The target was a gamma-glutamylcyclotransferase AIG2-like domain-containing protein from the Parcubacteria group.

Target sequence: MSYFAYGSNMDVEQLKERFKKISDTKFLVVGVALLPKYSLKFNKKSKDGSGKANIVYDQKSEVEGIIFEMTDEQLKVLDDEEVGYHRENIAVNLQKQSTQVITYIADINNLCDGLFPTEKYLGRIKKGARDFKLSRSYQEKLNSFKTR

Starting minibinder sequence: MTVLERILRLVEEALAGLDADLEVYADDDGSEITIRFGDIEIYITEDDGMVYAFVRDDDEDEERFLAAAWYDEDDEDDEDLEFLARRIKAYLDQ

Predicted complex (target, then binder):
């Protein structure tokens, strides 16, 4: 099943660590994809008071991320790690073709404005963006977010 | 043998049928492989157990993701890296 990562799961090291408890720890990298008409926010409240990544509709913005192929067992692990999020089906552009993928969107009860990600958390997103060579403009956008 | 030396050999084998305009070489410290074919450049690097391939076609400002594969230093089977080499060949055959 195709999974679109836009947050810290773009860091392959973190994904590998999350799957170490199951027998199938490998996953296929499908490619870099674009989600039009959404903006990356850090408005999902974490237990430590920091903001975690979320995507919200914004007609003038675009989110970049990574598509991975995941087994059902791997997705169950992600469900447990994505506390306060739910799965949604969403359309992303892969090589100029629209494709349906699942992603995680923050539950409405966990939204909070005015939060900032930790430097460590944002650093994982930046690492994934750097390693997969997301667009230069997107990486500059990531570098512009303030941290706490 | 480094992982990039393994990939270099696999890429050379996979691309052996392409014409004389093909160049494949590693940089001086062995940290990156460059493939040149016509106006196409492909760069292969590794990080944290993953081998990445990026492509720049003629007139593009930025490299873009082409493919990635897992590797394991102790793996006797190069199947994932062979798949990566075949993805690169398929791209160049277009």
């Amino acid at each position: 099943m195709s999974y679109f990562a836009y947050g810290s799961n773009m860091d392959v090291e973190q994904l590998k660590e999350r799957f170490k408890k199951i027998s199938d720890t490998k996953f296929l990298v499908v490619g870099v994809a674009l989600l039009p008409k959404y903006s990356l926010k850090f408005n999902k409240k974490s237990k430590d008071g920091s903001g975690k990544a979320n995507i919200v509709y914004d007609q003038k913005s675009e989110v970049e991320g990574i598509i991975f192929e995941m087994t059902d067992e791997q997705l169950k692990v992600l469900d447990d790690e994505e506390v306060g999020y739910h799965r949604e089906n969403i359309a992303v552009n892969l090589q100029k073709q629209s494709t349906q993928v699942i992603t995680y969107i923050a539950d409405i009860n966990n939204l909070c404005d005015g939060l900032f990600p930790t430097e460590k958390y944002l650093g994982r997103i930046k690492k994934g963006a750097r390693d997969f060579k997301l667009s230069r403009s997107y990486q500059e956008k990531l570098n512009s977010f303030k941290t706490r | 043998m480094t992982v990039l030396e393994r990939i270099l050999r696999l890429v050379e084998e996979a691309l052996a049928g392409l014409d004389a305009d093909l160049e494949v070489y590693a940089d001086d410290d062995g940290s990156e492989i460059t493939i040149r074919f016509g106006d196409i450049e492909i760069y292969i690097t590794e990080d944290d157990g993953m081998v990445y391939a990026f492509v720049r076609d003629d007139d593009e400002d930025e490299e873009r993701f082409l493919a990635a594969a897992w590797y394991d230093e102790d793996d006797e089977d190069d199947e994932d890296l062979e798949f990566l080499a075949r993805r690169i060949k398929a791209y160049l055959d277009q």

All structures and binding outcomes described here were computed, and none was measured.

## Design 1: M50I

M50I was predicted to weaken binding. Binder Met50, on strand 4, had packed against target Val12, and isoleucine did too. Elsewhere, binder Trp70 lost its contact with that valine, while binder Asp75 gained a salt bridge to target Lys26. The stiffer, branched side chain may have fitted less comfortably than methionine. The starting design remained the template.

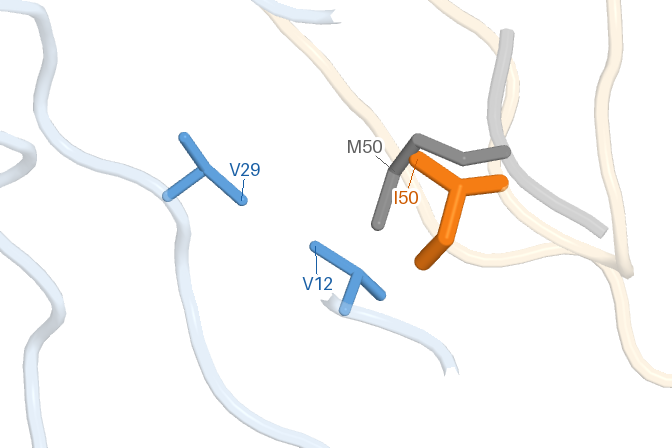
M50I near target Val12 and Val29, with the old side chain in gray, the new one in orange and target residues in blue. Dashes in these pictures mark polar contacts in a single prediction; only those that persist from model to model count as bonds in the text.

## Design 2: D39G, F54Y, F65A

Together, D39G, F54Y and F65A gave a poorer predicted binder. On strand 5, binder Phe65 had covered target Val29, Gly31, Val32 and Phe132. In a shifted pose, alanine kept only Phe132 but formed a backbone hydrogen bond with it. Binder Tyr54 hydrogen-bonded to the backbone of target Asp131 and lost the phenylalanine's packing on target Phe132. Loop position 39 had no lasting contact either way. The changes could not be judged separately, and none was kept.

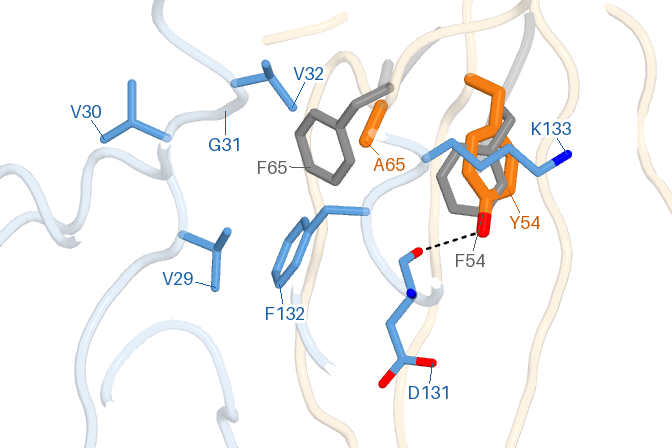
F65A and F54Y beside target Val29 to Val32 and Asp131 to Lys133.

## Design 3: F65A, A68G

Predicted affinity increased with F65A and A68G. The pose shifted, and binder Ala65 made backbone hydrogen bonds with target Val32 and Phe132. Binder Gly68 made one with target Val29, where alanine had only packed. Binder Asp48 gained a salt bridge to target Lys16, and helix 2 settled against target Leu28 and Val30, although binder Met50 left target Val12.

Smaller side chains probably let strand 5 come close enough to pair with the target's strand. Since F65A had also appeared in design 2, it was no guarantee of improvement by itself. This design became the template.

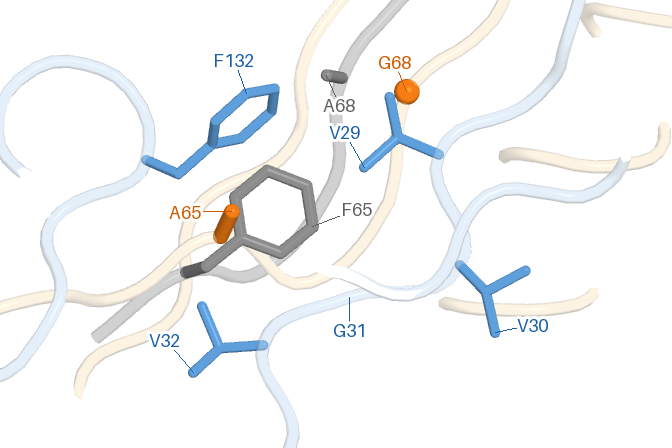
F65A and A68G along target Val29 to Val32 and Phe132.

## Design 4: E62G, E63R, Y91F

The design carrying E62G, E63R and Y91F scored far below the template. Glycine removed binder Glu62's packing and salt bridge with target Arg136, though binder Asp61 picked up a bridge to it. Binder Arg63 only grazed target Lys133, where glutamate had packed, and like charges may have repelled. On helix 2, Phe91 touched target Gln95 as tyrosine had. Binder Ala65 also lost its backbone bond to target Val32. The template stood.

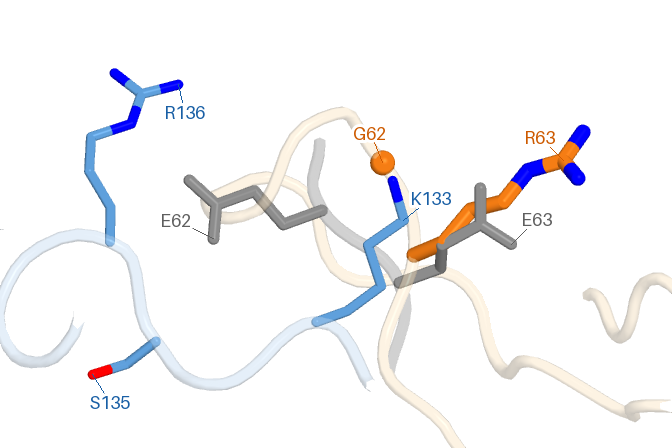
E62G and E63R near target Lys133, Ser135 and Arg136.

## Design 5: E62Y, A65L, R87W

E62Y, A65L and R87W were expected to hurt binding severely. No reliable pose emerged, so the new contacts could not be read. The replaced binder residues had supplied a salt bridge to target Arg136, backbone pairing with target Val32 and Phe132, and a hydrogen bond to the backbone of target Val30. Leucine might have crowded the paired strands, but any of the changes could have contributed. All were discarded.

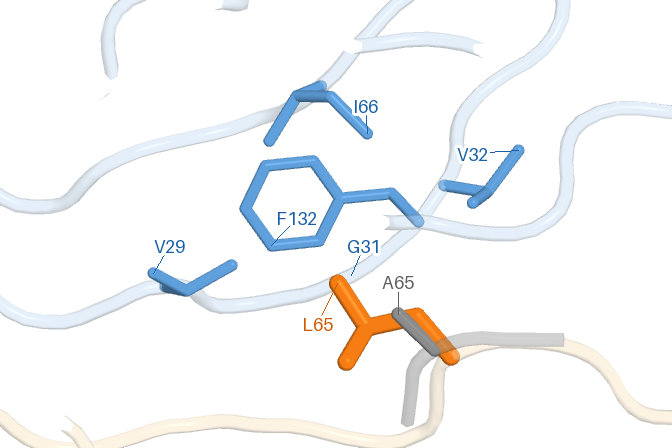
A65L among target Val29, Gly31, Val32, Ile66 and Phe132.

## Design 6: R64K, W70Y, F83Y

With R64K, W70Y and F83Y, predicted affinity decreased sharply. Binder Trp70 had packed on target Lys16, Lys26 and Phe27 and hydrogen-bonded to the Phe27 backbone, whereas tyrosine reached only Lys26. On helix 2, Tyr83 kept target Leu28 but lost Val29 and Val30, perhaps because a hydroxyl suited that nonpolar patch poorly. Binder position 64 stayed marginal. Binder Ala65 lost its backbone bonds, suggesting disturbed strand pairing. The template was retained.

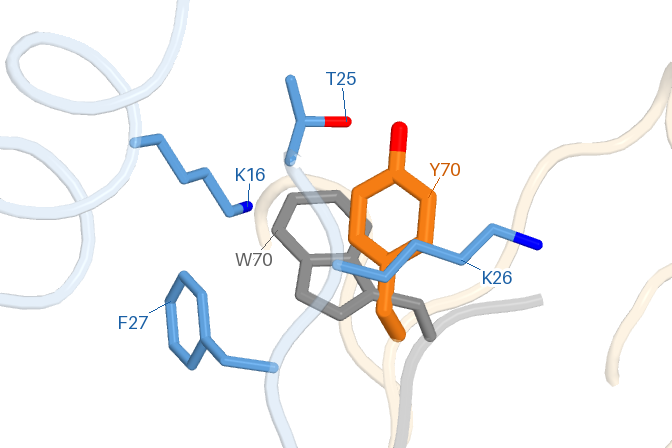
W70Y beside target Lys16, Thr25, Lys26 and Phe27.

## Design 7: W70P

W70P produced a better predicted binder. Proline on strand 5 still packed against target Lys26 and Phe27, but gave up the contact with target Lys16 and the hydrogen bond to Phe27. The contacts did not explain the gain, although proline's ring may have held the backbone in a favorable shape. The large aromatic was evidently dispensable, and this design became the template.

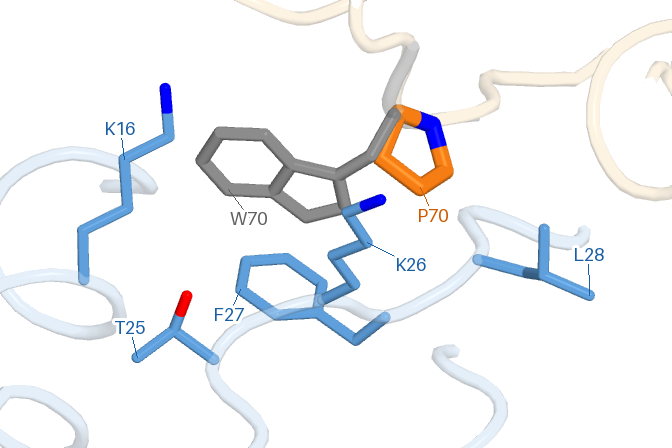
W70P near target Lys16 and Thr25 to Leu28.

## Design 8: E63R, R64V

Combining E63R with R64V was predicted to weaken binding greatly. Binder Val64 packed on target Val32, which arginine had only brushed. Binder Arg63 again made little contact with target Lys133, and neighboring binder Glu62 lost its packing on target Ser135 and its hydrogen bond to the Arg136 backbone. E63R had now appeared in two large setbacks, consistent with repulsion from this basic patch, though it was never tested alone. Neither change was kept.

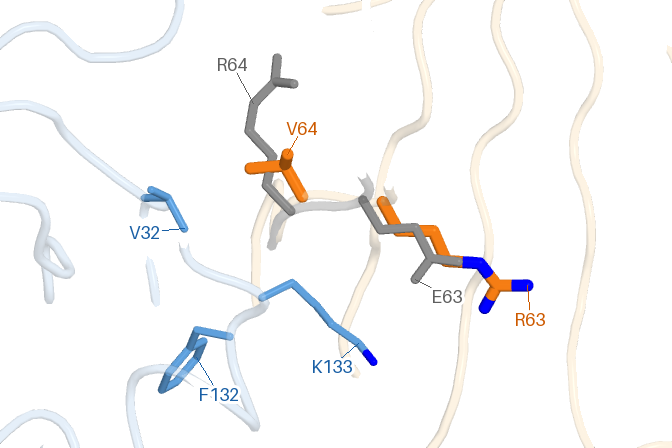
R64V and E63R beside target Val32, Phe132 and Lys133.

## Design 9: E63Q

E63Q scored about level with the template. Glutamine packed on target Lys133 just as the similarly shaped glutamate had, so this binder loop position apparently did not need a negative charge. The template kept Glu63.

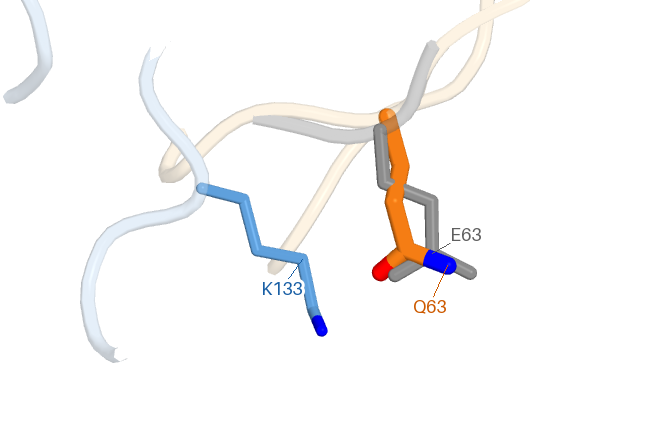
E63Q next to target Lys133.

## Design 10: D75E, F83A

The pair D75E and F83A lowered predicted affinity. The longer binder Glu75 made a loop salt bridge to target Lys26, which aspartate had scarcely reached. Binder Phe83 had packed on target Leu28 and Val30, while alanine only skimmed Leu28. Lost hydrophobic packing plausibly outweighed the new bridge and the added contacts of binder Met50 and Arg64. Both changes were dropped.

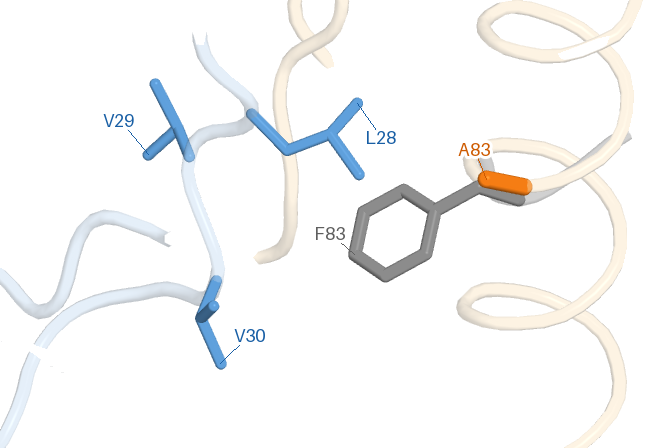
F83A opposite target Leu28, Val29 and Val30.

## Design 11: E63Y, R87A, Y91F

The design with E63Y, R87A and Y91F scored above the template. Binder Tyr63 had only a faint contact with target Lys133, and binder Ala87 gave up arginine's packing and hydrogen bond at target Val30. Binder Phe91 stayed on target Gln95, which gained a hydrogen bond from binder Arg64. That bond had also appeared in design 10, so the contacts offered no clear explanation, and no single change could be credited. All three entered the template.

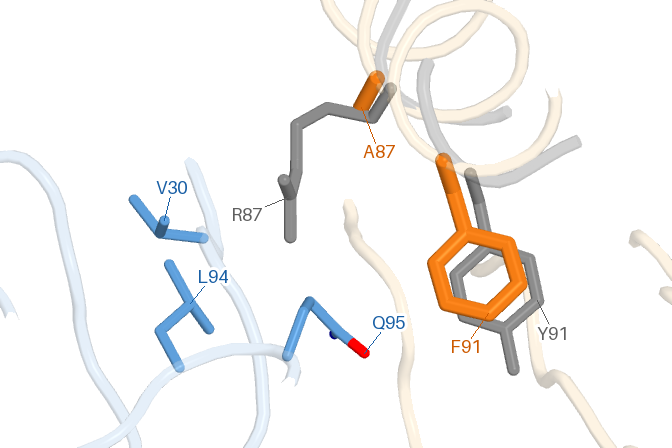
R87A and Y91F near target Val30, Leu94 and Gln95.

## Design 12: G49F

G49F was expected to hurt binding. The binder's loop glycine had made no persistent contact, and phenylalanine packed on target Val12, Glu13 and Lys16. However, neighboring binder Asp48 lost both its salt bridge and its backbone hydrogen bond to target Lys16. The ring may have displaced these interactions, or the turn may have needed glycine's flexibility. Gly49 stayed.

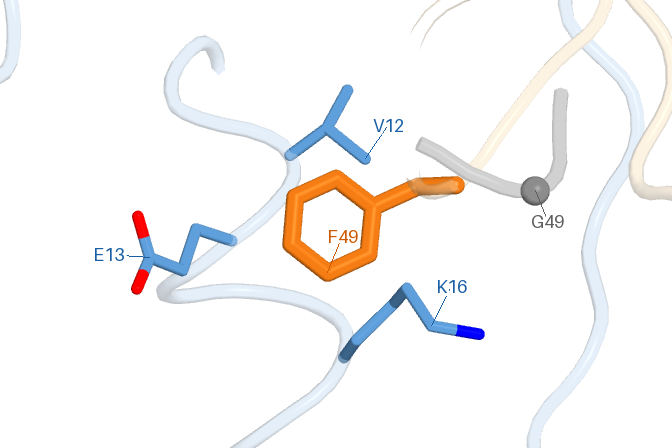
G49F against target Val12, Glu13 and Lys16.

## Design 13: D47R, G49F, L66V

D47R, G49F and L66V made a much poorer predicted binder. On strand 3, Arg47 packed on target Asp131, where aspartate had had no stable contact. Binder Phe49 hardly reached target Lys16, and binder Asp48 again lost its salt bridge. Binder Val66, like leucine, lay only loosely against target Val30, Gly31 and Gln95. The contacts left unclear why this fared worse than G49F alone. The template was unchanged.

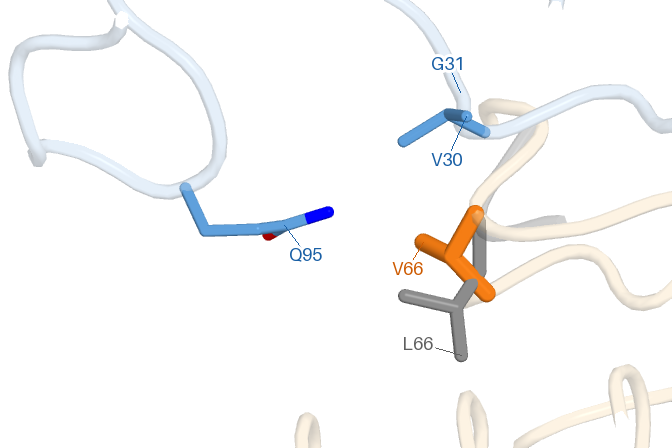
L66V near target Val30, Gly31 and Gln95.

## Design 14: A67K

Predicted affinity fell steeply with A67K. Binder Ala67 had lightly touched target Val29 and Val30, and lysine yielded no dependable pose. Between the backbone-paired binder positions 65 and 68, a long, charged side chain probably found neither room nor a suitable partner. Alanine was retained.

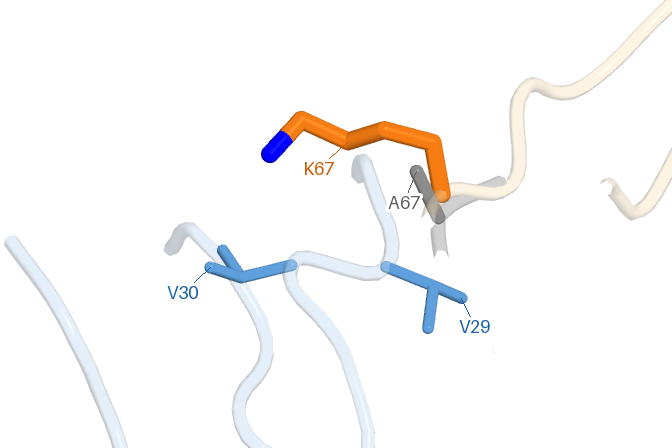
A67K beside target Val29 and Val30.

## Design 15: I40S

I40S scored below the template. Neither residue at this strand 3 position made steady contact with the target, yet binder Ala65 lost its backbone bond to target Val32, and binder Phe91 left target Gln95. A small polar residue may have loosened the binder's own packing and thereby the interface. The change was not kept.

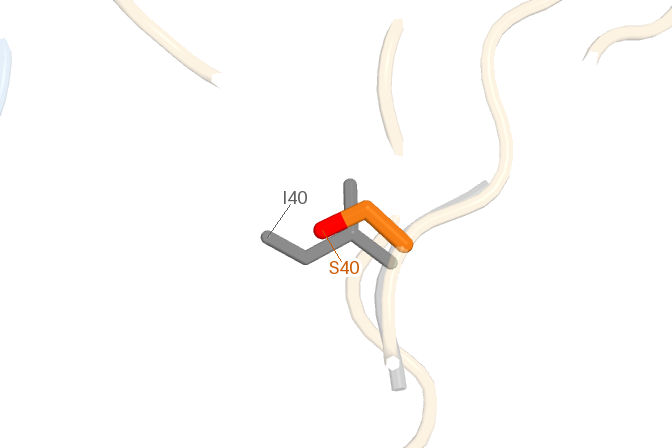
I40S in the binder, with no target residue close enough to be drawn.

## The resulting binder

Design 11 was the best overall, carrying E63Y, F65A, A68G, W70P, R87A and Y91F. It was a far better predicted binder than the starting design, with a confidently modelled interface.

Final sequence: MTVLERILRLVEEALAGLDADLEVYADDDGSEITIRFGDIEIYITEDDGMVYAFVRDDDEDEYRALAGAPYDEDDEDDEDLEFLARAIKAFLDQ

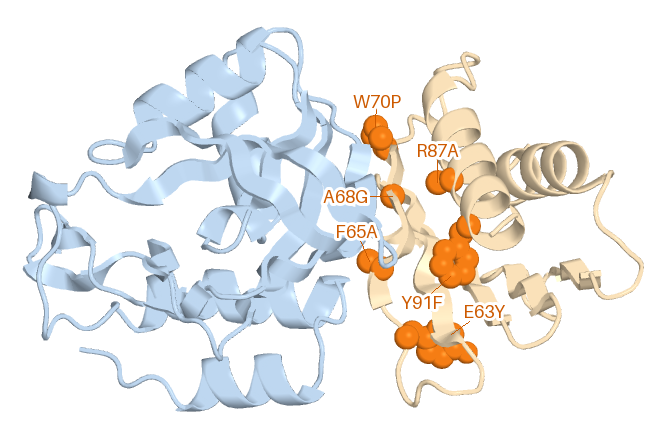
The final complex, with the target in pale blue, the binder in pale orange and side chains that differ from the start as orange spheres.

## What the predictions favored

The predictions favored close backbone pairing with target Val29, Val32 and Phe132, supported by small binder residues: Ala65, Ala67 and Gly68. Proline was preferred to tryptophan at binder position 70, beside target Lys26.

Aromatic side chains flanked this pairing, with binder Tyr52 and Phe54 on target Phe132, Phe83 on target Leu28, and Phe91 on target Gln95, which also hydrogen-bonded to binder Arg64. At the edges, acidic binder residues Asp48, Glu62 and Asp75 met target Lys16, Arg136 and Lys26, respectively.

The clearest things to avoid were lysine at binder position 67, phenylalanine at 49, isoleucine at 50 and serine at 40, each predicted to weaken binding on its own. Arginine at 63, leucine at 65 and replacements for Phe83 were also suspect, though tested only in combination. Added side-chain contacts were not favored when they came at the cost of the backbone pairing or the salt bridge to target Lys16.